# Minibinder mutations on a loop-rich face of a Prolixibacter lipocalin-like protein

The binder covered a patch of a lipocalin-like protein from Prolixibacter where loops met β-strands. The loops presented phenylalanines and a histidine, and the strands beside them mixed hydrophobic and charged side chains.

Target sequence, possibly one domain of the protein: MTGRTILLGLLLFIAAQPGCKKNDDLPPEKQILGVWVSTSTEDILDFTDEDTFYKSNKNIHEPYRYQLEKDSIEIQYVGESFIAVPPTKHKYTISGSRLTIDFASKHCFGFPTELLTFVKR

Starting design, a helical minibinder of 65 residues: NEEKEKIERLYEKAYDEAMRRVEGRSEEERKKVLSKLKKLRKELKKMDSAEFAEDAISEFLRNLQ

Here is the predicted structure of the unmutated complex.
Amino acid sequence: MTGRTILLGLLLFIAAQPGCKKNDDLPPEKQILGVWVSTSTEDILDFTDEDTFYKSNKNIHEPYRYQLEKDSIEIQYVGESFIAVPPTKHKYTISGSRLTIDFASKHCFGFPTELLTFVKR
Amino acid sequence: NEEKEKIERLYEKAYDEAMRRVEGRSEEERKKVLSKLKKLRKELKKMDSAEFAEDAISEFLRNLQ
């Protein structure tokens, strides 16, 4: 058994774990892409590319611009608005299939003032 | 329908708060605020989410001061 066989065994072991751990090997910019479902509301976040996500539920489908930093996400509502909406910055964590964004410390337009958790679909 | 009723109630509260803030101001300033409130109501009637309407109202009131 060579080191290559052990490495392949580790890859299989990692791949056999819950889907949450599949994304830990990717940078956050890649991990965040895709569809996330809120654990506490009916909201869905669809991160469609590196700078845009959509918030959807039965009433709305609204665009946001975002930018990831090391420990924070900058978010700005960019839908049609008669009021200028400034960007806001929020602590976030992403691990496996869980995304947590801190909207409690600073309000973000269109989000409740809560720590929100989303699960990857 | 239910969401639109909530938005209308939110507007009514915003109207009362805005008029309270400008009670001591000049007639010209009060007229400007009334004009802005009329525009706010028109825009709120286009909305389908009370959550977004509430945030739009909060930004409106913040910009009065």

All structures and outcomes described here came from computational prediction rather than laboratory measurement. Each candidate was made from the parent, meaning the best design so far, and compared with it. Mutations always refer to the binder.

## E59H

Glu59, on the binder's third helix, rested against target Ile83. Replacing it with histidine weakened predicted binding. The candidate could not be placed reliably on the target, so its contacts were unknown. A rigid ring may have fitted less well than flexible glutamate.

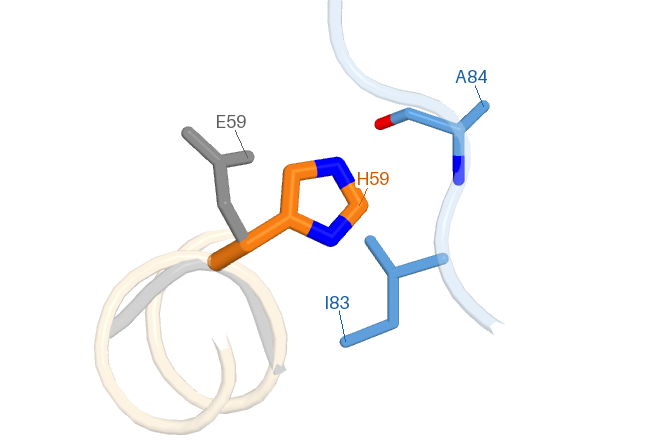
E59H is overlaid on the parent's pose, with the old side chain in gray, the new one in orange, and target Ile83 and Ala84 in blue. Only one of the repeated predictions is pictured each time, with dashes for its possible hydrogen bonds; the discussion ignores those that don't recur across predictions.

## E43Y/D55I

Binder Glu43, on the second helix, touched target Phe82. Binder Asp55, on the third, lay against target His107 and Phe109 and hydrogen-bonded to His107 and the Gly110 backbone. The double mutant underperformed in silico and had no dependable binding mode. Isoleucine's side chain cannot form those hydrogen bonds, though this candidate alone could not separate the two mutations.

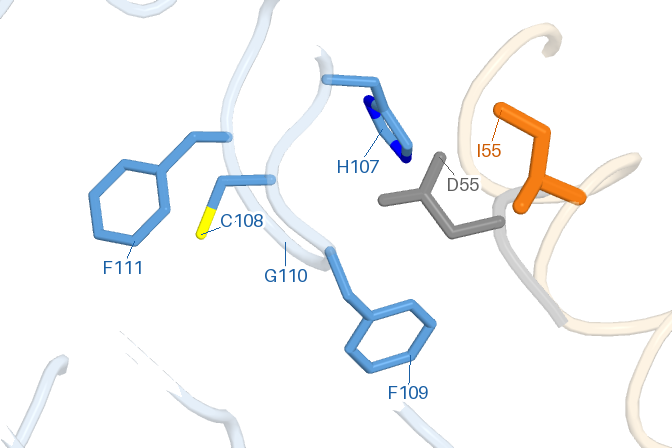
D55I is shown with target His107, Phe109 and Gly110.

## D55E

This mutation lengthened binder Asp55, the partner of target His107 and Gly110, by one methylene while keeping its charge. It was predicted to be damaging. The complex became uncertain, suggesting that charge was insufficient without the appropriate reach.

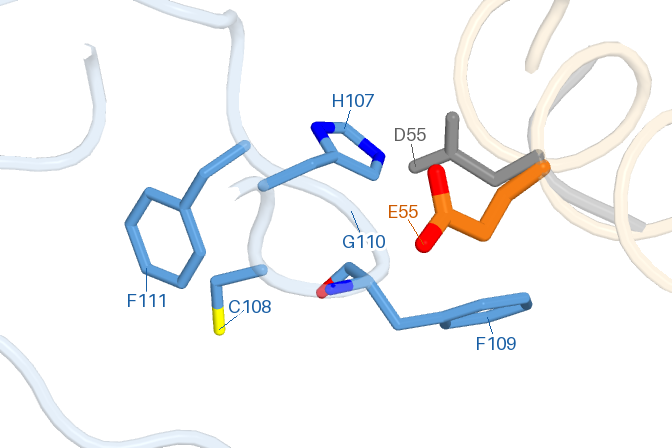
D55E is overlaid on the parent's pose beside target His107, Phe109 and Gly110.

## D55N

Asparagine kept the size of binder Asp55 but offered a neutral amide to the target's His107 loop. Predicted binding was weaker, and no clear arrangement emerged. Shape alone apparently did not suffice either, perhaps because a carboxylate accepts hydrogen bonds better than an amide.

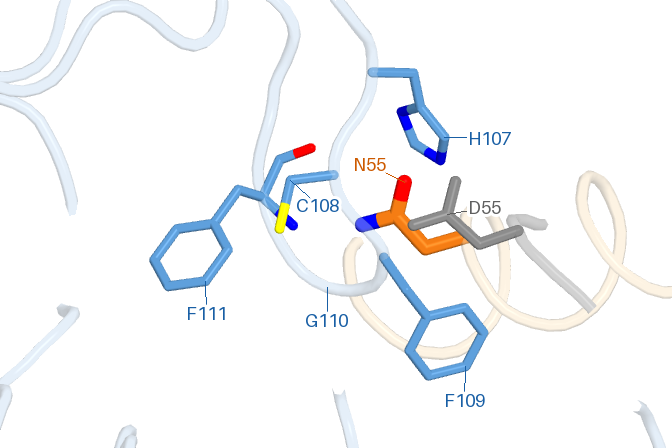
D55N appears beside the target loop from His107 to Phe111.

## L40I/E43R

Binder Leu40 and Glu43 both leaned on target Phe82 from the second helix. With isoleucine and arginine in their places, the candidate underperformed in silico. Its position on the target was unresolved. Either the altered branching or the reversed charge could have disturbed the fit around the ring.

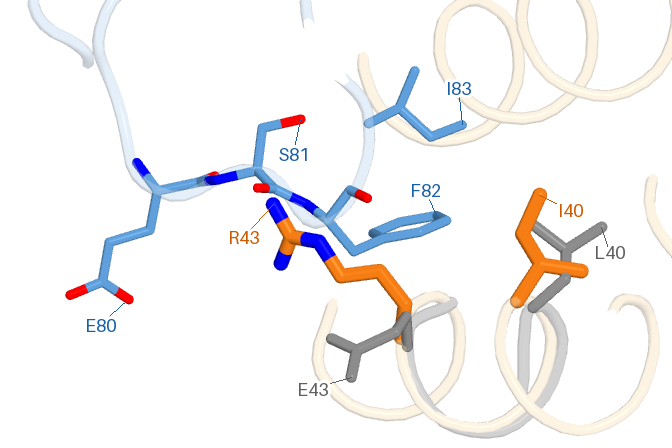
L40I and E43R are overlaid on the parent's pose near target Glu80, Phe82 and Ile83.

## M47Q

Binder Met47, late in the second helix, only grazed target Phe82. Glutamine there was predicted to be damaging and left no trustworthy complex. So faint an original contact did not explain the loss.

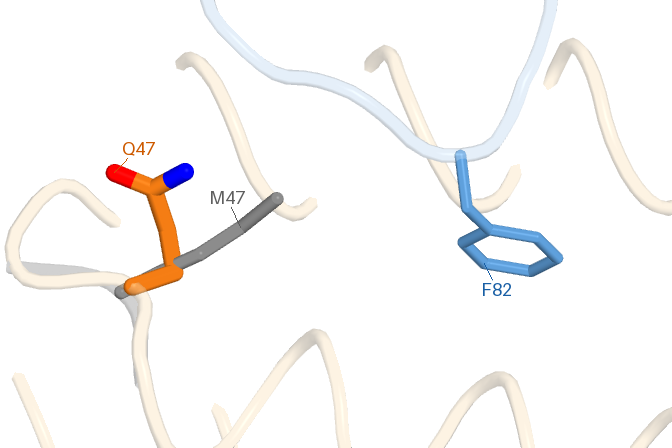
M47Q is shown with target Phe82.

## F52I

Binder Phe52, on the third helix, nestled among target Ile60, Glu62, Tyr77, Phe109 and Gly110. Predicted binding was weaker with isoleucine, and the binder's placement became doubtful. A shorter, branched side chain probably could not span the strands and loop as the aromatic ring had.

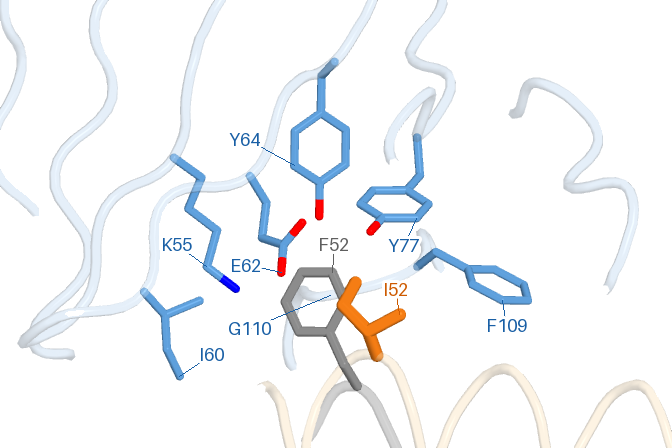
F52I is shown among target Ile60, Glu62, Tyr77, Phe109 and Gly110.

## E59R

Arginine put a long, positive side chain where binder Glu59 had met target Ile83. The candidate underperformed in silico, with no reliable contacts to inspect. Together with the histidine result, this suggested a preference for glutamate's size or charge.

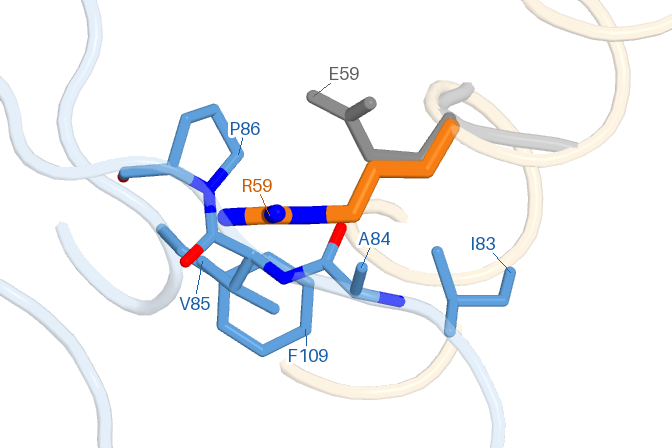
E59R is overlaid on the parent's pose near target Ile83, Pro86 and Phe109.

## E3N/F52Y

Binder Glu3, on the first helix, brushed target Asn59, while binder Phe52 occupied the site lined by target Ile60, Glu62, Tyr77, Phe109 and Gly110. The pair of mutations strengthened predicted binding, and this candidate became the parent.

Tyr52 kept the ring's contacts and added a hydrogen bond to target Tyr64, whereas Asn3 remained marginal. A hydroxyl reaching a polar partner without sacrificing aromatic packing was a plausible explanation, but neither mutation was tested alone.

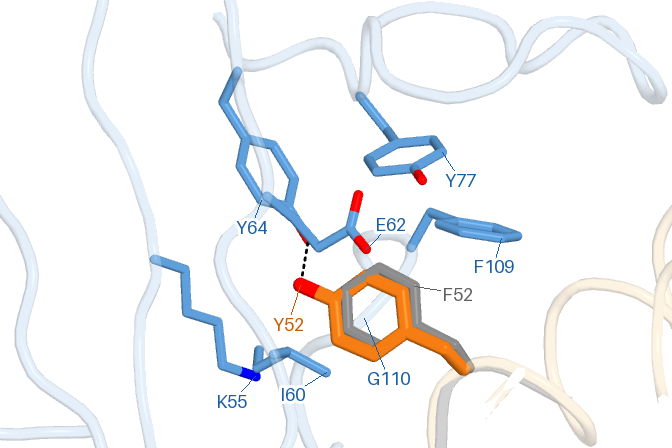
F52Y is shown among target Ile60, Glu62, Tyr64, Tyr77 and Phe109.

## D55V

In the new parent, binder Asp55 still hydrogen-bonded to target His107 and the Gly110 backbone. Valine was predicted to be severely damaging, and no credible bound arrangement remained. Like the earlier replacements, it lacked the short carboxylate that this loop seemed to need.

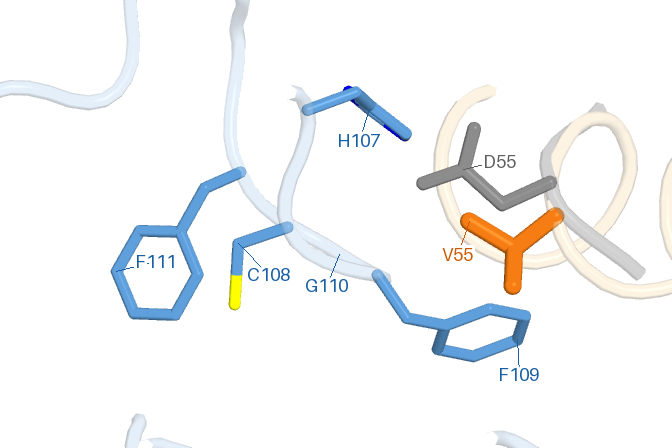
D55V is overlaid on the parent's pose beside target His107, Phe109 and Gly110.

## E51H/A56Q

On the binder's third helix, Glu51 formed a salt bridge with target Lys55 and touched Gly110. Binder Ala56 lay just within reach of target Ile83 and Phe109. Mutating both made predicted binding much weaker and left the complex poorly defined. Glutamine may have crowded a space suited to alanine, or histidine may have fitted badly; the effects were not separable.

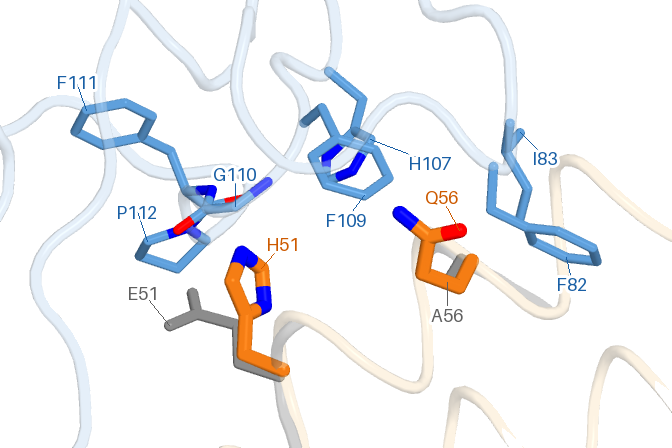
E51H and A56Q are overlaid on the parent's pose near target Ile83, Phe109, Gly110 and Pro112.

## L40R/S49L

Binder Leu40 sat against target Phe82, and binder Ser49, in the loop before the third helix, skimmed target Ile60. The candidate underperformed by a wide margin in silico and could not be positioned with confidence. Putting a charge into a hydrophobic contact was one possible cause, and changing the loop was another.

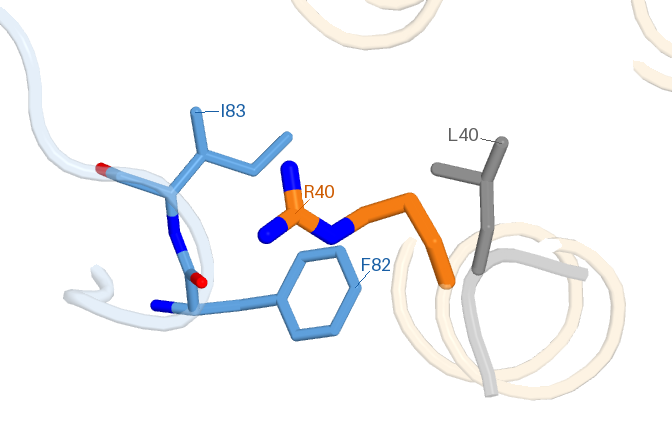
L40R is overlaid on the parent's pose next to target Phe82 and Ile83.

## E51R

This mutation reversed the charge of binder Glu51, which had paired with target Lys55 and touched Gly110. Predicted binding became much stronger, and the mutation was carried forward.

The salt bridge disappeared, but Arg51 lay along target Gly110, Phe111 and Pro112, and binder Ala56 settled against target Phe109. Arginine's long chain and flat guanidinium group can cover considerable surface, and that packing probably outweighed the lost ion pair.

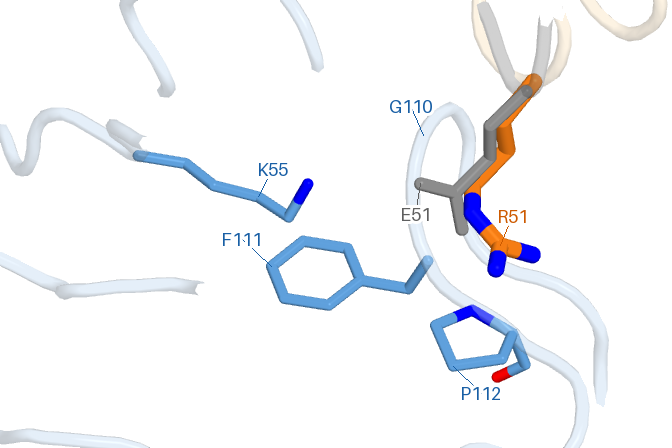
E51R is shown with target Lys55, Gly110, Phe111 and Pro112.

## K32E

Binder Lys32, on the second helix, had no lasting contact with the target. Glutamate was predicted to be tolerated, with essentially no change, and the parent was kept. The new side chain also stayed clear of the interface, which probably explained why its charge mattered little.

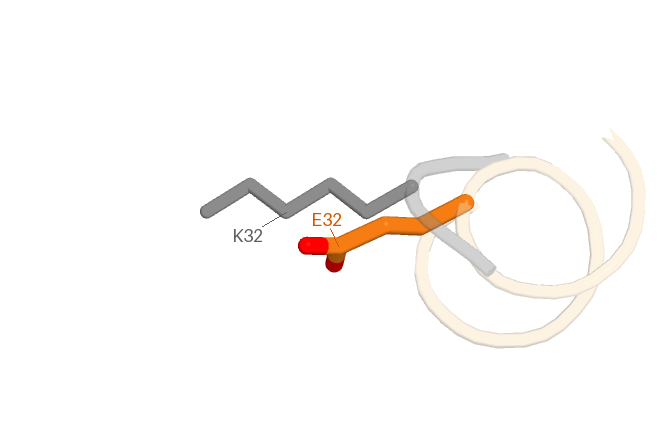
K32E is shown with no target residue close enough to draw.

## S58A

Binder Ser58 belonged to the third helix but did not consistently engage the target. With alanine, predicted binding stayed about the same, and the mutation was not retained. Ala58 found no partner either, and alanine's greater helix propensity brought no evident benefit.

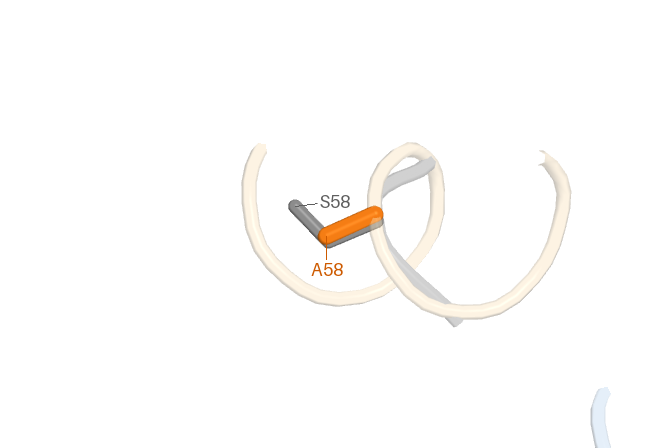
S58A appears without target residues, as none lay near enough.

## E59H with E3N/E51R/F52Y

Histidine was tried again at binder position 59, where glutamate now touched both Ile83 and Phe109 of the target. The candidate greatly underperformed its parent in silico.

His59 kept the Ile83 contact and hydrogen-bonded to the backbone of target Ala84. However, both it and binder Ala56 lost their packing against target Phe109. The added hydrogen bond apparently could not compensate for a looser fit around that ring.

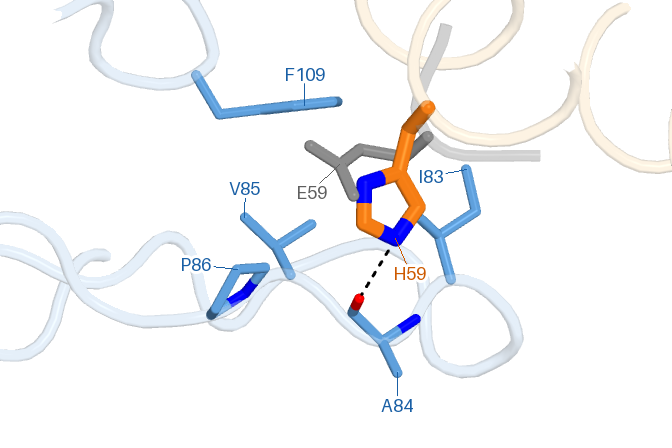
E59H is shown with target Ile83, Ala84 and Phe109.

## E43Y

Binder Glu43, which rested on target Phe82, was changed to tyrosine, this time alone. The mutation was predicted to be advantageous and was kept.

Tyr43 hydrogen-bonded to target Tyr77 and pressed against Tyr77, Glu80, Phe82 and Ile83. Nearby, binder Met47 gained contacts with target Ile60 and Glu62, and the backbone of binder Asp48 hydrogen-bonded to target Asn59. The ring probably seated the second helix more fully. In hindsight, D55I was the likelier liability in E43Y/D55I, although the parents differed.

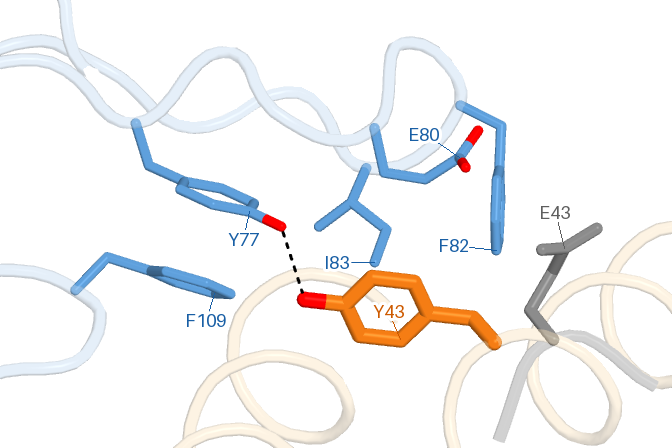
E43Y is shown among target Tyr77, Glu80, Phe82 and Ile83.

## E3N/E43Y/E51R/F52Y

The best design carried these four mutations. Its interface was modelled with confidence, and its predicted binding was much stronger than that of the starting design.

Final sequence: NENKEKIERLYEKAYDEAMRRVEGRSEEERKKVLSKLKKLRKYLKKMDSARYAEDAISEFLRNLQ

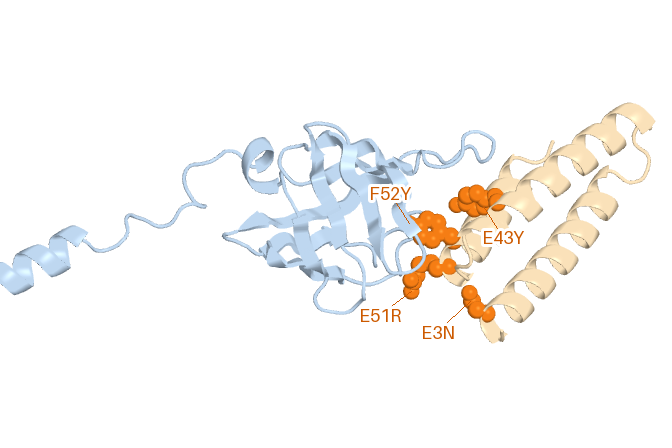
The final complex is shown with the target in pale blue, the binder in pale orange, and the side chains changed from the start as orange spheres.

## What the predictions favored

The predictions favored aromatic side chains with hydrogen-bonding tips at binder positions 43 and 52. Tyrosines there reached target Tyr77 and Tyr64, respectively, though Tyr52 was only introduced alongside Asn3. Binder position 51 did best with arginine along the target's Gly110 to Pro112 stretch. Position 55 called for aspartate, facing target His107 and the Gly110 backbone.

Around these anchors, binder Lys39 and Leu40 covered target Phe82, and binder Met47 met target Ile60 and Glu62. The binder's small Ala56 and flexible Glu59 lay against target Phe109, while its Asp48 backbone and Asn63 added hydrogen bonds.

The predictions argued against longer, neutral or hydrophobic replacements for Asp55, isoleucine at 52, glutamine at 47, and histidine or arginine at 59. Changes at 40, 49 and 56 lost ground only in pairs, so those warnings were less certain. Overall, the modelled interface favored close packing on the target's aromatic loops, even at the cost of a salt bridge, with the Asp55 hydrogen bonds left intact.